Substitutions in a nanobody against quinol monooxygenase YgiN

The starting design was a 114-residue nanobody (VHH), modelled against the quinol monooxygenase YgiN from Acidaminobacter. All structures and outcomes here were computed, so the verdicts reflect predicted interfaces and not measured affinities. Residues are numbered sequentially along each chain, without an antibody numbering scheme.

Target sequence: MIKVVSKNQVPTENIEAFKALAAKMVEETVKEDGCIDYALFEDESNPNVLVFVETWESKAHLEAHFQAPHFKLYVPQMGELRTDKELSILKTV

Starting nanobody: DVQLQESGGGLVQAGGSLRLSCAASGSISSFVGMGWWRQAPGKEREFVARIERSGIITLADSVKGRFTISIDSAENTLALQMNRLKPEDTAVYYCFAALDRKYWGQGTQVTVSS

Predicted structure:
Amino acid sequence: MIKVVSKNQVPTENIEAFKALAAKMVEETVKEDGCIDYALFEDESNPNVLVFVETWESKAHLEAHFQAPHFKLYVPQMGELRTDKELSILKTV
Amino acid sequence: DVQLQESGGGLVQAGGSLRLSCAASGSISSFVGMGWWRQAPGKEREFVARIERSGIITLADSVKGRFTISIDSAENTLALQMNRLKPEDTAVYYCFAALDRKYWGQGTQVTVSS
């Protein structure tokens, strides 16, 4: 099992567009083999912090996700809407 | 250990309906999501439907408008209502529950005759 936390700093004017792309990303990603959970969250105190929290069966499934057509379509567009991204790829202790 | 058991499969004429059920051994509210995949003979398995704990529903394009997914918390079951069935819907249908991994049922056969 692999956990992924992707924390994104998104300017206020871009929040709606980022959430719309993220919704499309979620819709396609939950159809992937090996996707256990994939959802966007908002920091409770800061609406400019949008966080993907993901669970994958294996690192190989996560690597296949990086090659998925929806990843290549939507992730660059979300990248243009954010000012920063912190990515953590985590295993169980 | 999570155990899942599908029921409600069978033979139906095209245009007909079936309702699949999936009983879970643990509380259904503990899963992050539940859903259905299917596999026709000689084909790769394909996604059918998923419902999130939040209530958000995702359907495959091939079943939108025909299939409905729901959870009955009182019965601790997941359901798939399949309407306007087509021969192309013929497959083994597998229930899944997502938690720390995906847990799978053994499958139920759905056969749609023309």

The nanobody sat across a target helix bearing Glu27, Val30 and Lys31, the following loop, and a strand bearing Ile36 and Asp37. In CDR2, Arg50 lay against Val30 and bonded to the strand, Thr58 rested on the helix, and Glu52 sat near the like-charged Asp37. Val32 of CDR1 touched Asp37, while in CDR3 Ala98 met Ile36 and Lys102 hydrogen-bonded to the backbone of target Cys35. From the framework, Trp37 and Phe47 covered the helix end and loop, and Arg45 and Lys64 formed salt bridges with target Asp33 and Glu27, respectively. Each step was made on, and compared with, the best design so far, called the working design.

In step 1, swapping in R101L gave a nanobody predicted to bind about as well as the starting design. Arginine and leucine at this CDR3 position both only grazed target Ile36. With so little contact, the charge apparently mattered little, and Arg101 stayed.

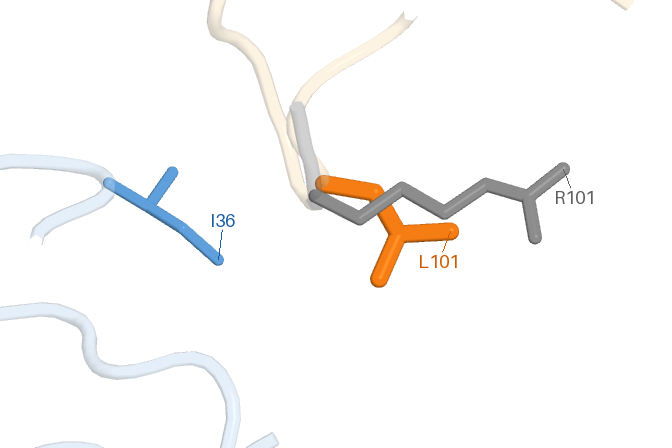
R101L beside target Ile36, with the old side chain in gray, the new one in orange and the target in blue. These views use one predicted model apiece and draw its polar contacts as dashes; only those that persist from model to model count as bonds in the text.

In step 2, L59E+D100S weakened predicted binding. Position 59 in CDR2 brushed target Lys31 before and after, and the new glutamate formed no salt bridge with it. In CDR3, Ser100 kept the aspartate's faint contact with target Met1 and Ile36 and also grazed Thr55. These small differences did not explain the loss, and neither substitution was kept.

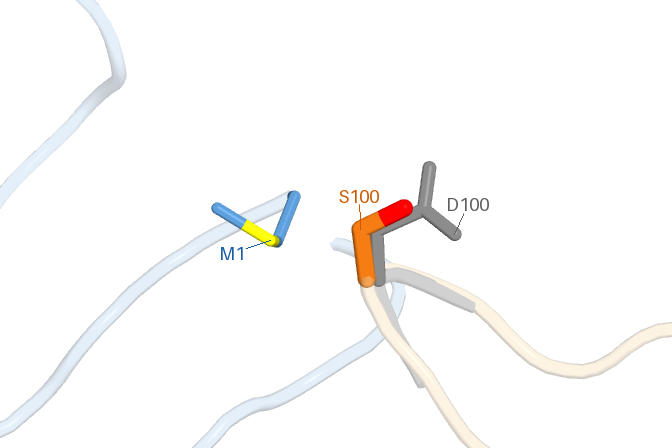
D100S near target Met1.

Step 3, E52F+L59A, was expected to weaken the complex greatly. The nanobody's Glu52 had been close to target Asp37, and its Leu59 had lightly touched Lys31, but the variant could not be placed reliably on the target. A bulky ring may have fitted poorly at this polar site, although the shortening of residue 59 could also have contributed.

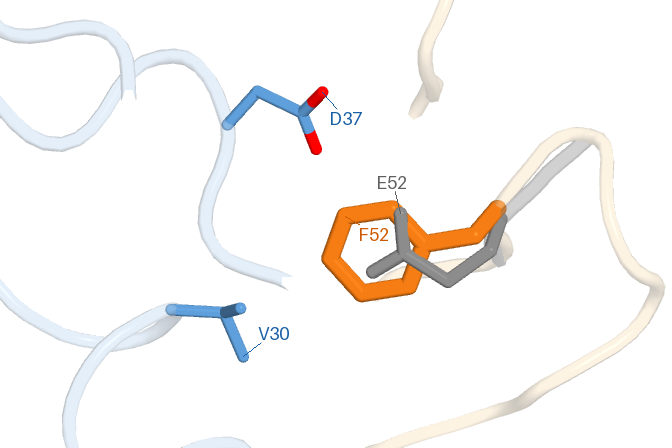
E52F with target Val30 and Asp37, the variant overlaid on the earlier pose.

Step 4 introduced E52Q+D100N, which was computed to be destabilizing for binding. Both acids became neutral amides. Gln52 no longer set a negative charge beside target Asp37 and lightly touched Val30, Asp37 and Tyr38, while Asn100 grazed Met1 and Ile36 as before. Relieving a repulsion might have been expected to help, so the contacts left the result unexplained. This step and step 2 both removed the charge at nanobody position 100, but neither did so in isolation.

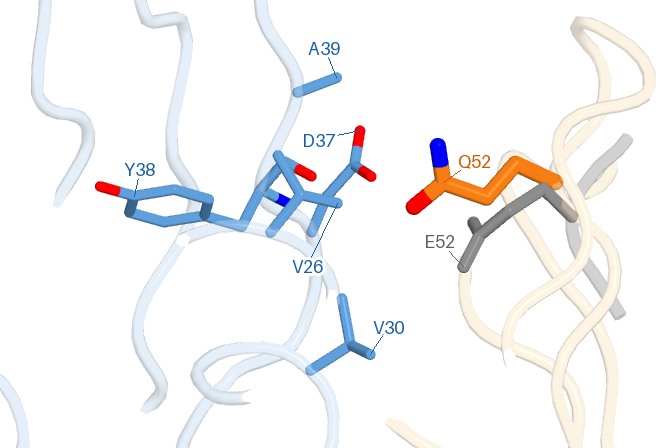
E52Q among target Val26, Val30, Asp37, Tyr38 and Ala39.

The prediction for step 5, T58I, was probably no real difference in affinity. In CDR2, Thr58 had rested against Glu27, Val30 and Lys31 of the target helix, and isoleucine retained only Val30 and Lys31. A more hydrophobic contact may have offset the loss of Glu27. The starting design remained the working design.

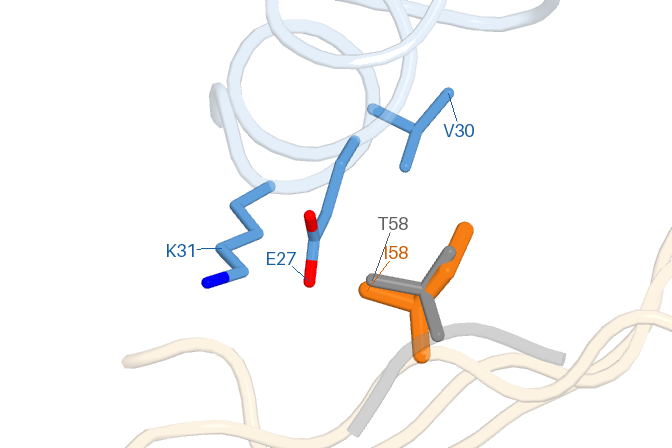
T58I against target Glu27, Val30 and Lys31.

With R50Y swapped in at step 6, the nanobody ended up a far weaker binder by prediction. Arg50 had lain against target Val30, donated a hydrogen bond to the Ile36 backbone and formed a salt bridge with Asp37. The tyrosine variant had no dependable pose. Its ring offered a packing surface, but presumably could not replace a long, positively charged side chain that tied helix and strand contacts together.

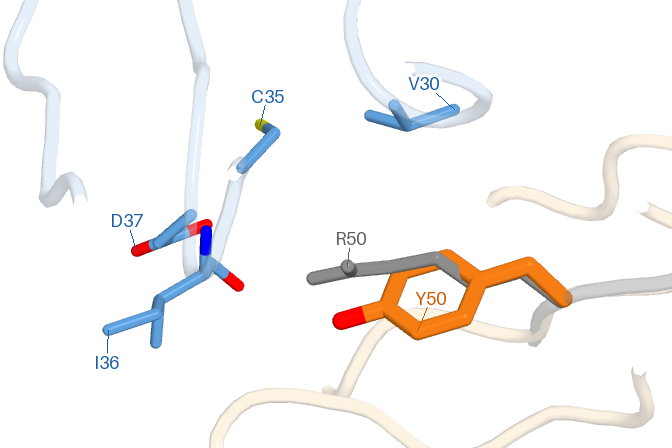
R50Y with target Val30, Cys35, Ile36 and Asp37, the variant overlaid on the earlier pose.

In step 7, T58Y strengthened predicted binding. Tyrosine lay against target Glu27 and Val30 and gave up threonine's contact with Lys31, which instead received a hydrogen bond from the backbone of the nanobody's Leu59. A broad ring with a polar tip plausibly suited a helix face that was part hydrophobic and part charged, and the new bond may have added to the gain. This variant became the working design.

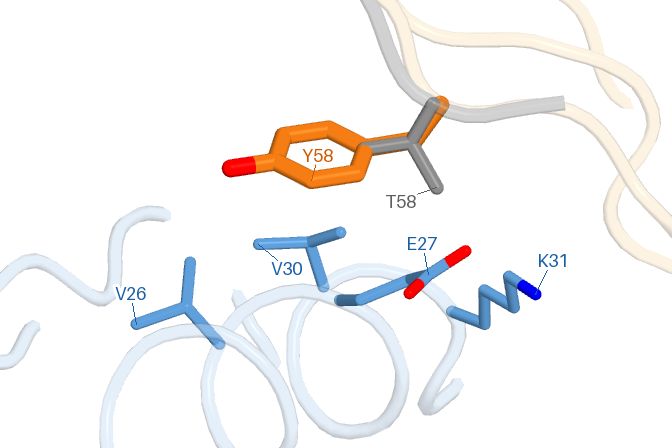
T58Y against target Val26, Glu27, Val30 and Lys31.

Step 8, K102G, was expected to strengthen the complex. In the working design, Lys102 of CDR3 had hydrogen-bonded to the backbones of target Asp33 and Cys35 and leaned on Ile36. Glycine only skimmed Ile36, and the framework salt bridge from Lys64 to target Glu27 also disappeared. Lost contacts could not account for a gain, but removing the side chain may have let CDR3 settle more comfortably. Gly102 was carried forward alongside Tyr58.

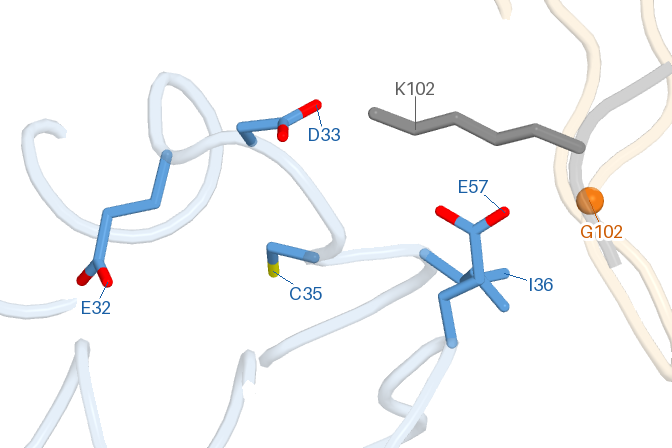
K102G near target Glu32, Asp33, Cys35, Ile36 and Glu57.

Step 9 introduced S54G+Y58V, which was computed to be strongly destabilizing for binding. Ser54 in CDR2 had made no consistent contact with the target, whereas Tyr58 had covered Glu27 and Val30. No reliable binding arrangement emerged. The lost ring was the more obvious suspect, though this pair alone could not exclude an effect of glycine on the loop.

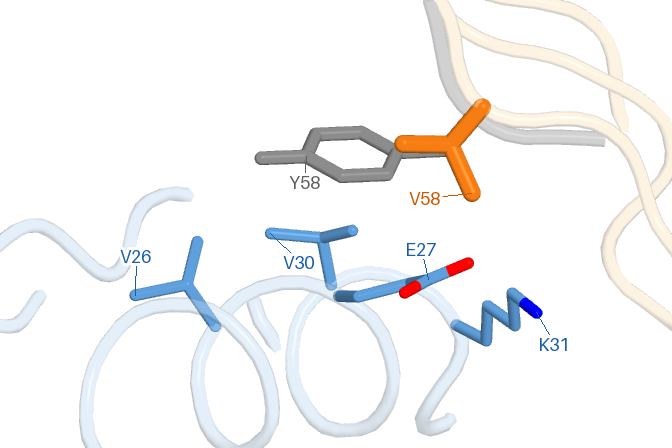
Y58V from S54G+Y58V, overlaid on the earlier pose with target Val26, Glu27, Val30 and Lys31.

The prediction for step 10, Y58V alone, was a large loss in affinity. The nanobody again lacked a settled pose, so this substitution was sufficient to produce a loss like that in step 9. Short, branched valine probably could not span target Glu27 and Val30 as tyrosine had.

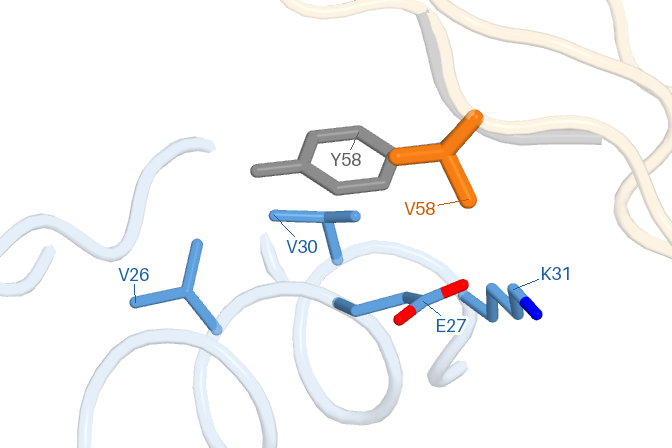
Y58V alone, overlaid on the earlier pose with target Val26, Glu27, Val30 and Lys31.

Swapping in V32A at step 11 left a nanobody predicted to bind much like the working design. Valine in CDR1 had packed against target Asp37, and alanine scarcely reached it. A nonpolar contact with a charged residue had evidently been worth little. Val32 was retained.

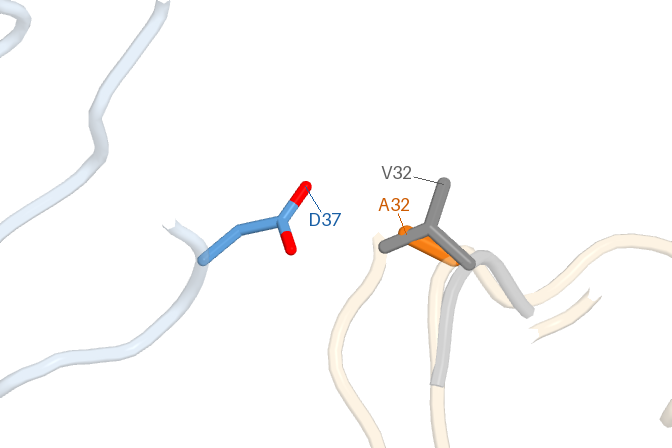
V32A beside target Asp37.

In step 12, Y58T sharply weakened predicted binding. Without the ring against target Glu27 and Val30, the nanobody could not be positioned with confidence. Threonine had supported a pose in the starting design, but that design also had Lys102. One reading was that K102G, by giving up hydrogen bonds and the Lys64 salt bridge, had left the interface more dependent on Tyr58.

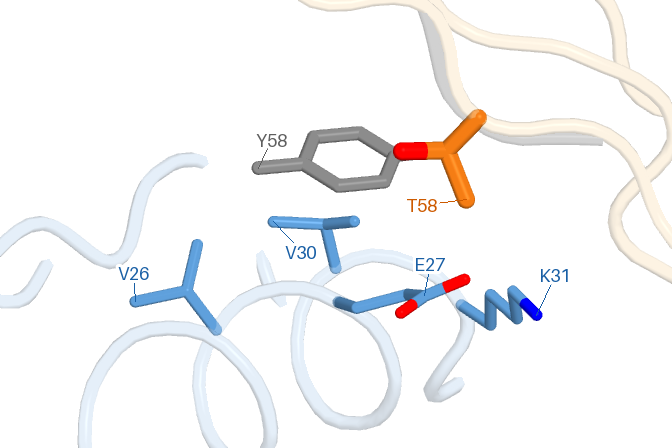
Y58T with target Val26, Glu27, Val30 and Lys31, the variant overlaid on the earlier pose.

Step 13, Y58Q, was expected to weaken the complex. Glutamine still lay against target Glu27 and Val30, and the loss was smaller than with valine or threonine. Its length probably preserved the reach to the helix, while its narrow, flexible side chain packed less effectively than an aromatic ring. Tyr58 stayed.

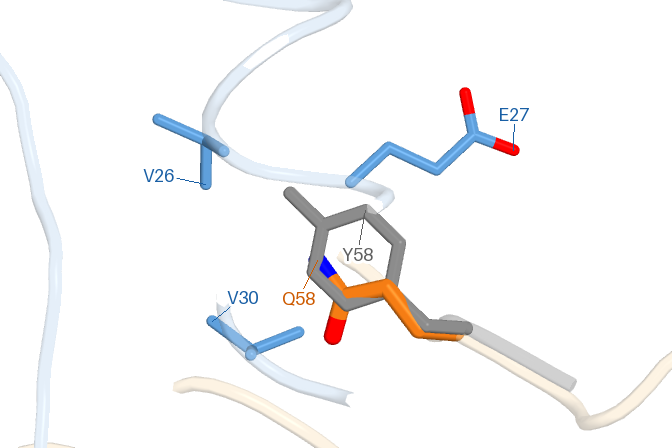
Y58Q against target Val26, Glu27 and Val30.

Step 14 introduced V32R+D100E, which was computed to be stabilizing for binding. In CDR1, Arg32 kept valine's packing against target Asp37 and added a salt bridge to it. In CDR3, Asp100 had only brushed target Met1, Lys3 and Thr55, whereas Glu100 hydrogen-bonded to Lys3 through its own backbone. A positive charge made chemical sense beside Asp37, but neither substitution was tested alone, so the gain belonged to the pair. Both entered the working design.

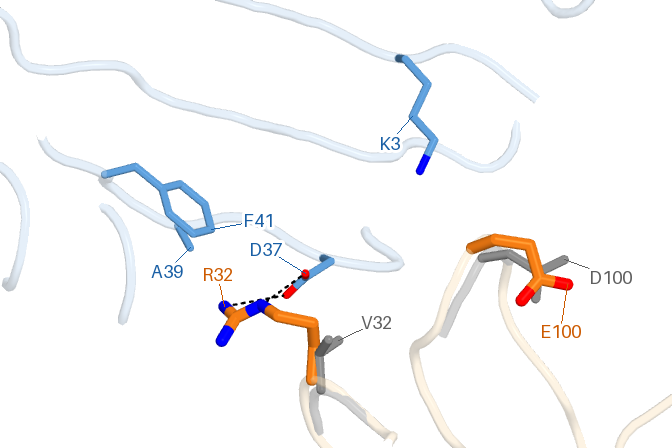
V32R+D100E with target Lys3, Asp37, Ala39 and Phe41.

The prediction for step 15, R50E, was a steep loss in affinity. No credible pose remained once the arginine that met target Val30, Ile36 and Asp37 was gone. Glutamate could not donate the hydrogen bond to the Ile36 backbone and would presumably have repelled Asp37. The newly added Arg32 did not compensate.

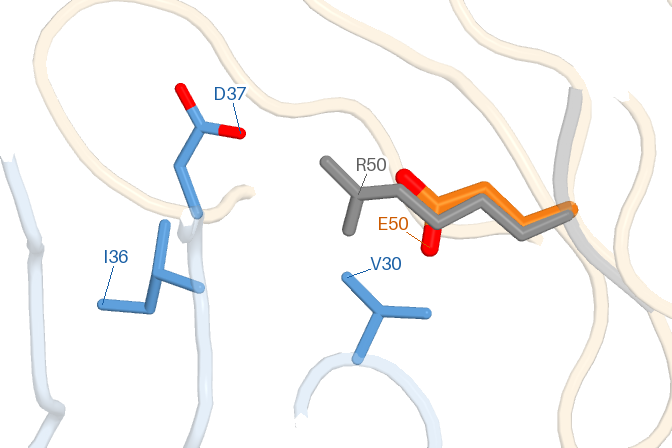
R50E with target Val30, Ile36 and Asp37, the variant overlaid on the earlier pose.

With G102F swapped in at step 16, the nanobody ended up a much weaker binder by prediction. Where glycine had hardly met target Ile36, phenylalanine pressed against Gly34, Cys35 and Ile36, and the pose shifted. The nanobody's Arg50 gained a hydrogen bond to the Cys35 backbone but lost its Val30 packing and Asp37 salt bridge. Its Trp37 left target Lys31, and its Arg32 came near the like-charged Lys3. The ring seemed to have gained local contact by displacing more valuable interactions.

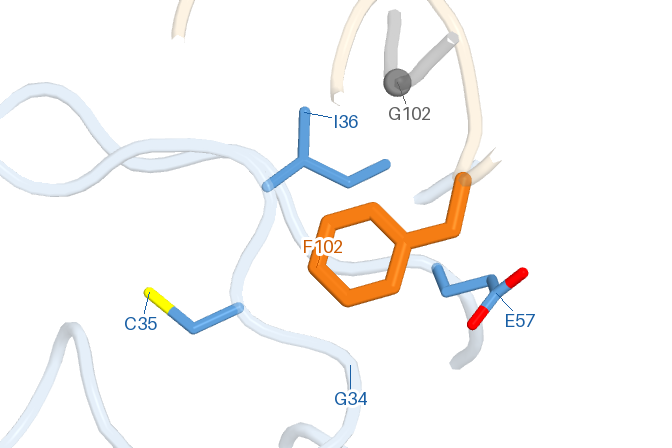
G102F against target Gly34, Cys35, Ile36 and Glu57.

In step 17, R50S greatly weakened predicted binding, and the variant had no trustworthy pose. Serine was probably too short to reproduce arginine's contacts with target Val30, Ile36 and Asp37. Aromatic, acidic and small polar replacements had all fared alike, which pointed to the loss of arginine itself as the cause.

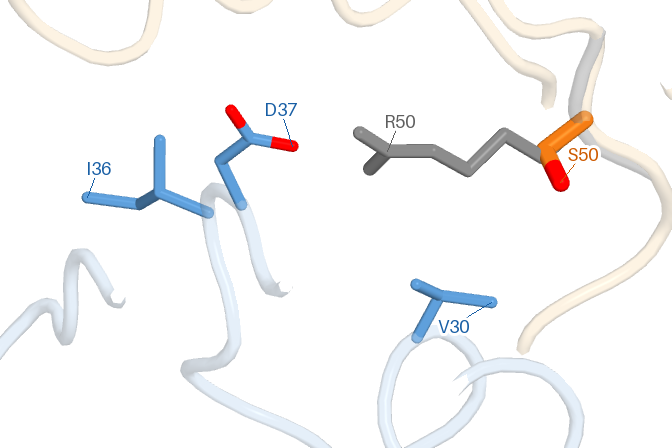
R50S with target Val30, Ile36 and Asp37, the variant overlaid on the earlier pose.

Step 18, Y58T+R101L, was expected to weaken the complex severely. Tyr58 had rested on target Glu27 and Val30, while Arg101 had only skimmed Met1 and Ile36, and the variant could not be placed reliably. On earlier designs R101L alone had been neutral and Y58T alone very damaging, so the missing tyrosine was the likelier cause.

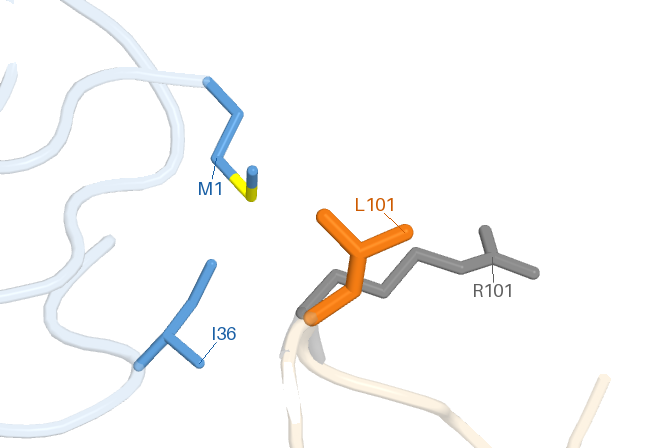
R101L from Y58T+R101L, overlaid on the earlier pose with target Met1 and Ile36.

Step 19 introduced Y58V+G102D, which was computed to be highly destabilizing for binding. It removed the ring from target Glu27 and Val30 and put an acid where glycine had grazed Ile36, leaving the pose undetermined. Aspartate may have been unwelcome near the acidic target loop, but Y58V had already caused such a loss by itself, so the effect of G102D remained unknown.

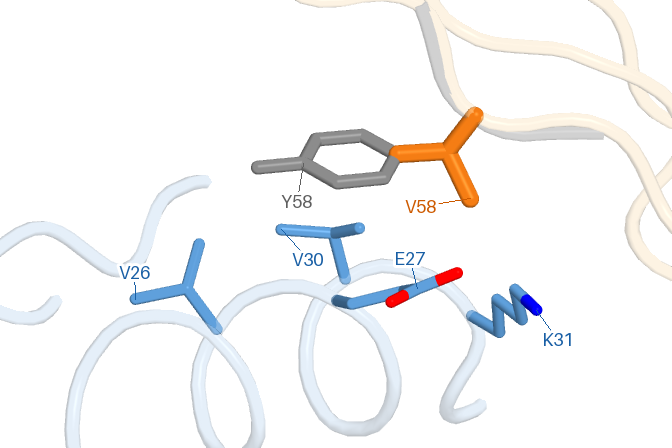
Y58V from Y58V+G102D, overlaid on the earlier pose with target Val26, Glu27, Val30 and Lys31.

The best design overall was the one from step 14, carrying V32R+T58Y+D100E+K102G. Its interface was modelled with confidence, and its predicted binding was far better than that of the starting design.

Final nanobody: DVQLQESGGGLVQAGGSLRLSCAASGSISSFRGMGWWRQAPGKEREFVARIERSGIIYLADSVKGRFTISIDSAENTLALQMNRLKPEDTAVYYCFAALERGYWGQGTQVTVSS

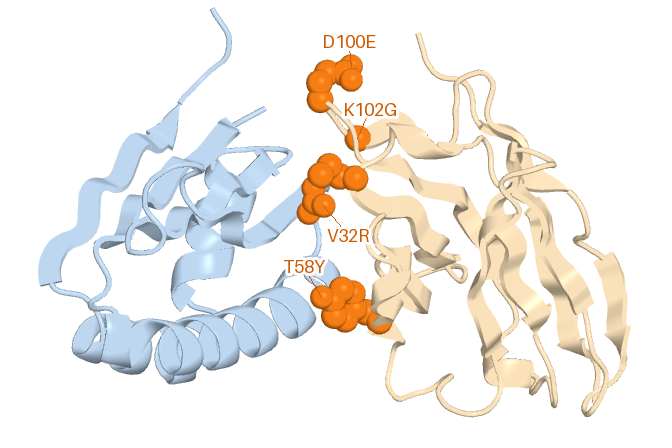
The final complex, with the target in pale blue, the nanobody in pale orange and side chains that differ from the start as orange spheres.

The predictions favored a binder that held both the target's helix face and the strand at Ile36 and Asp37. On the nanobody, that meant arginine at position 50 to join Val30 packing with bonds to the strand, and tyrosine at 58 to cover Glu27 and Val30. Glycine was preferred at 102, apparently because it left room. Arg32, paired with target Asp37, and Glu100, whose backbone met target Lys3, were favored together. Around these, the nanobody's Trp37 and Phe47 lay against target Lys31, Arg45 formed salt bridges with Asp33 and Glu57, and Phe96 and Ala98 covered Ile36, though none of these supporting residues was varied.

The predictions argued against replacing Arg50, putting a bulky ring at 102, or shortening residue 58, especially to valine or threonine with Gly102 in place. Leucine at the peripheral position 101 offered no advantage. Nor did the paired substitutions that removed Glu52 help, despite its closeness to target Asp37. Extra contacts were best avoided where they pulled Arg50 away from target Val30 and Asp37.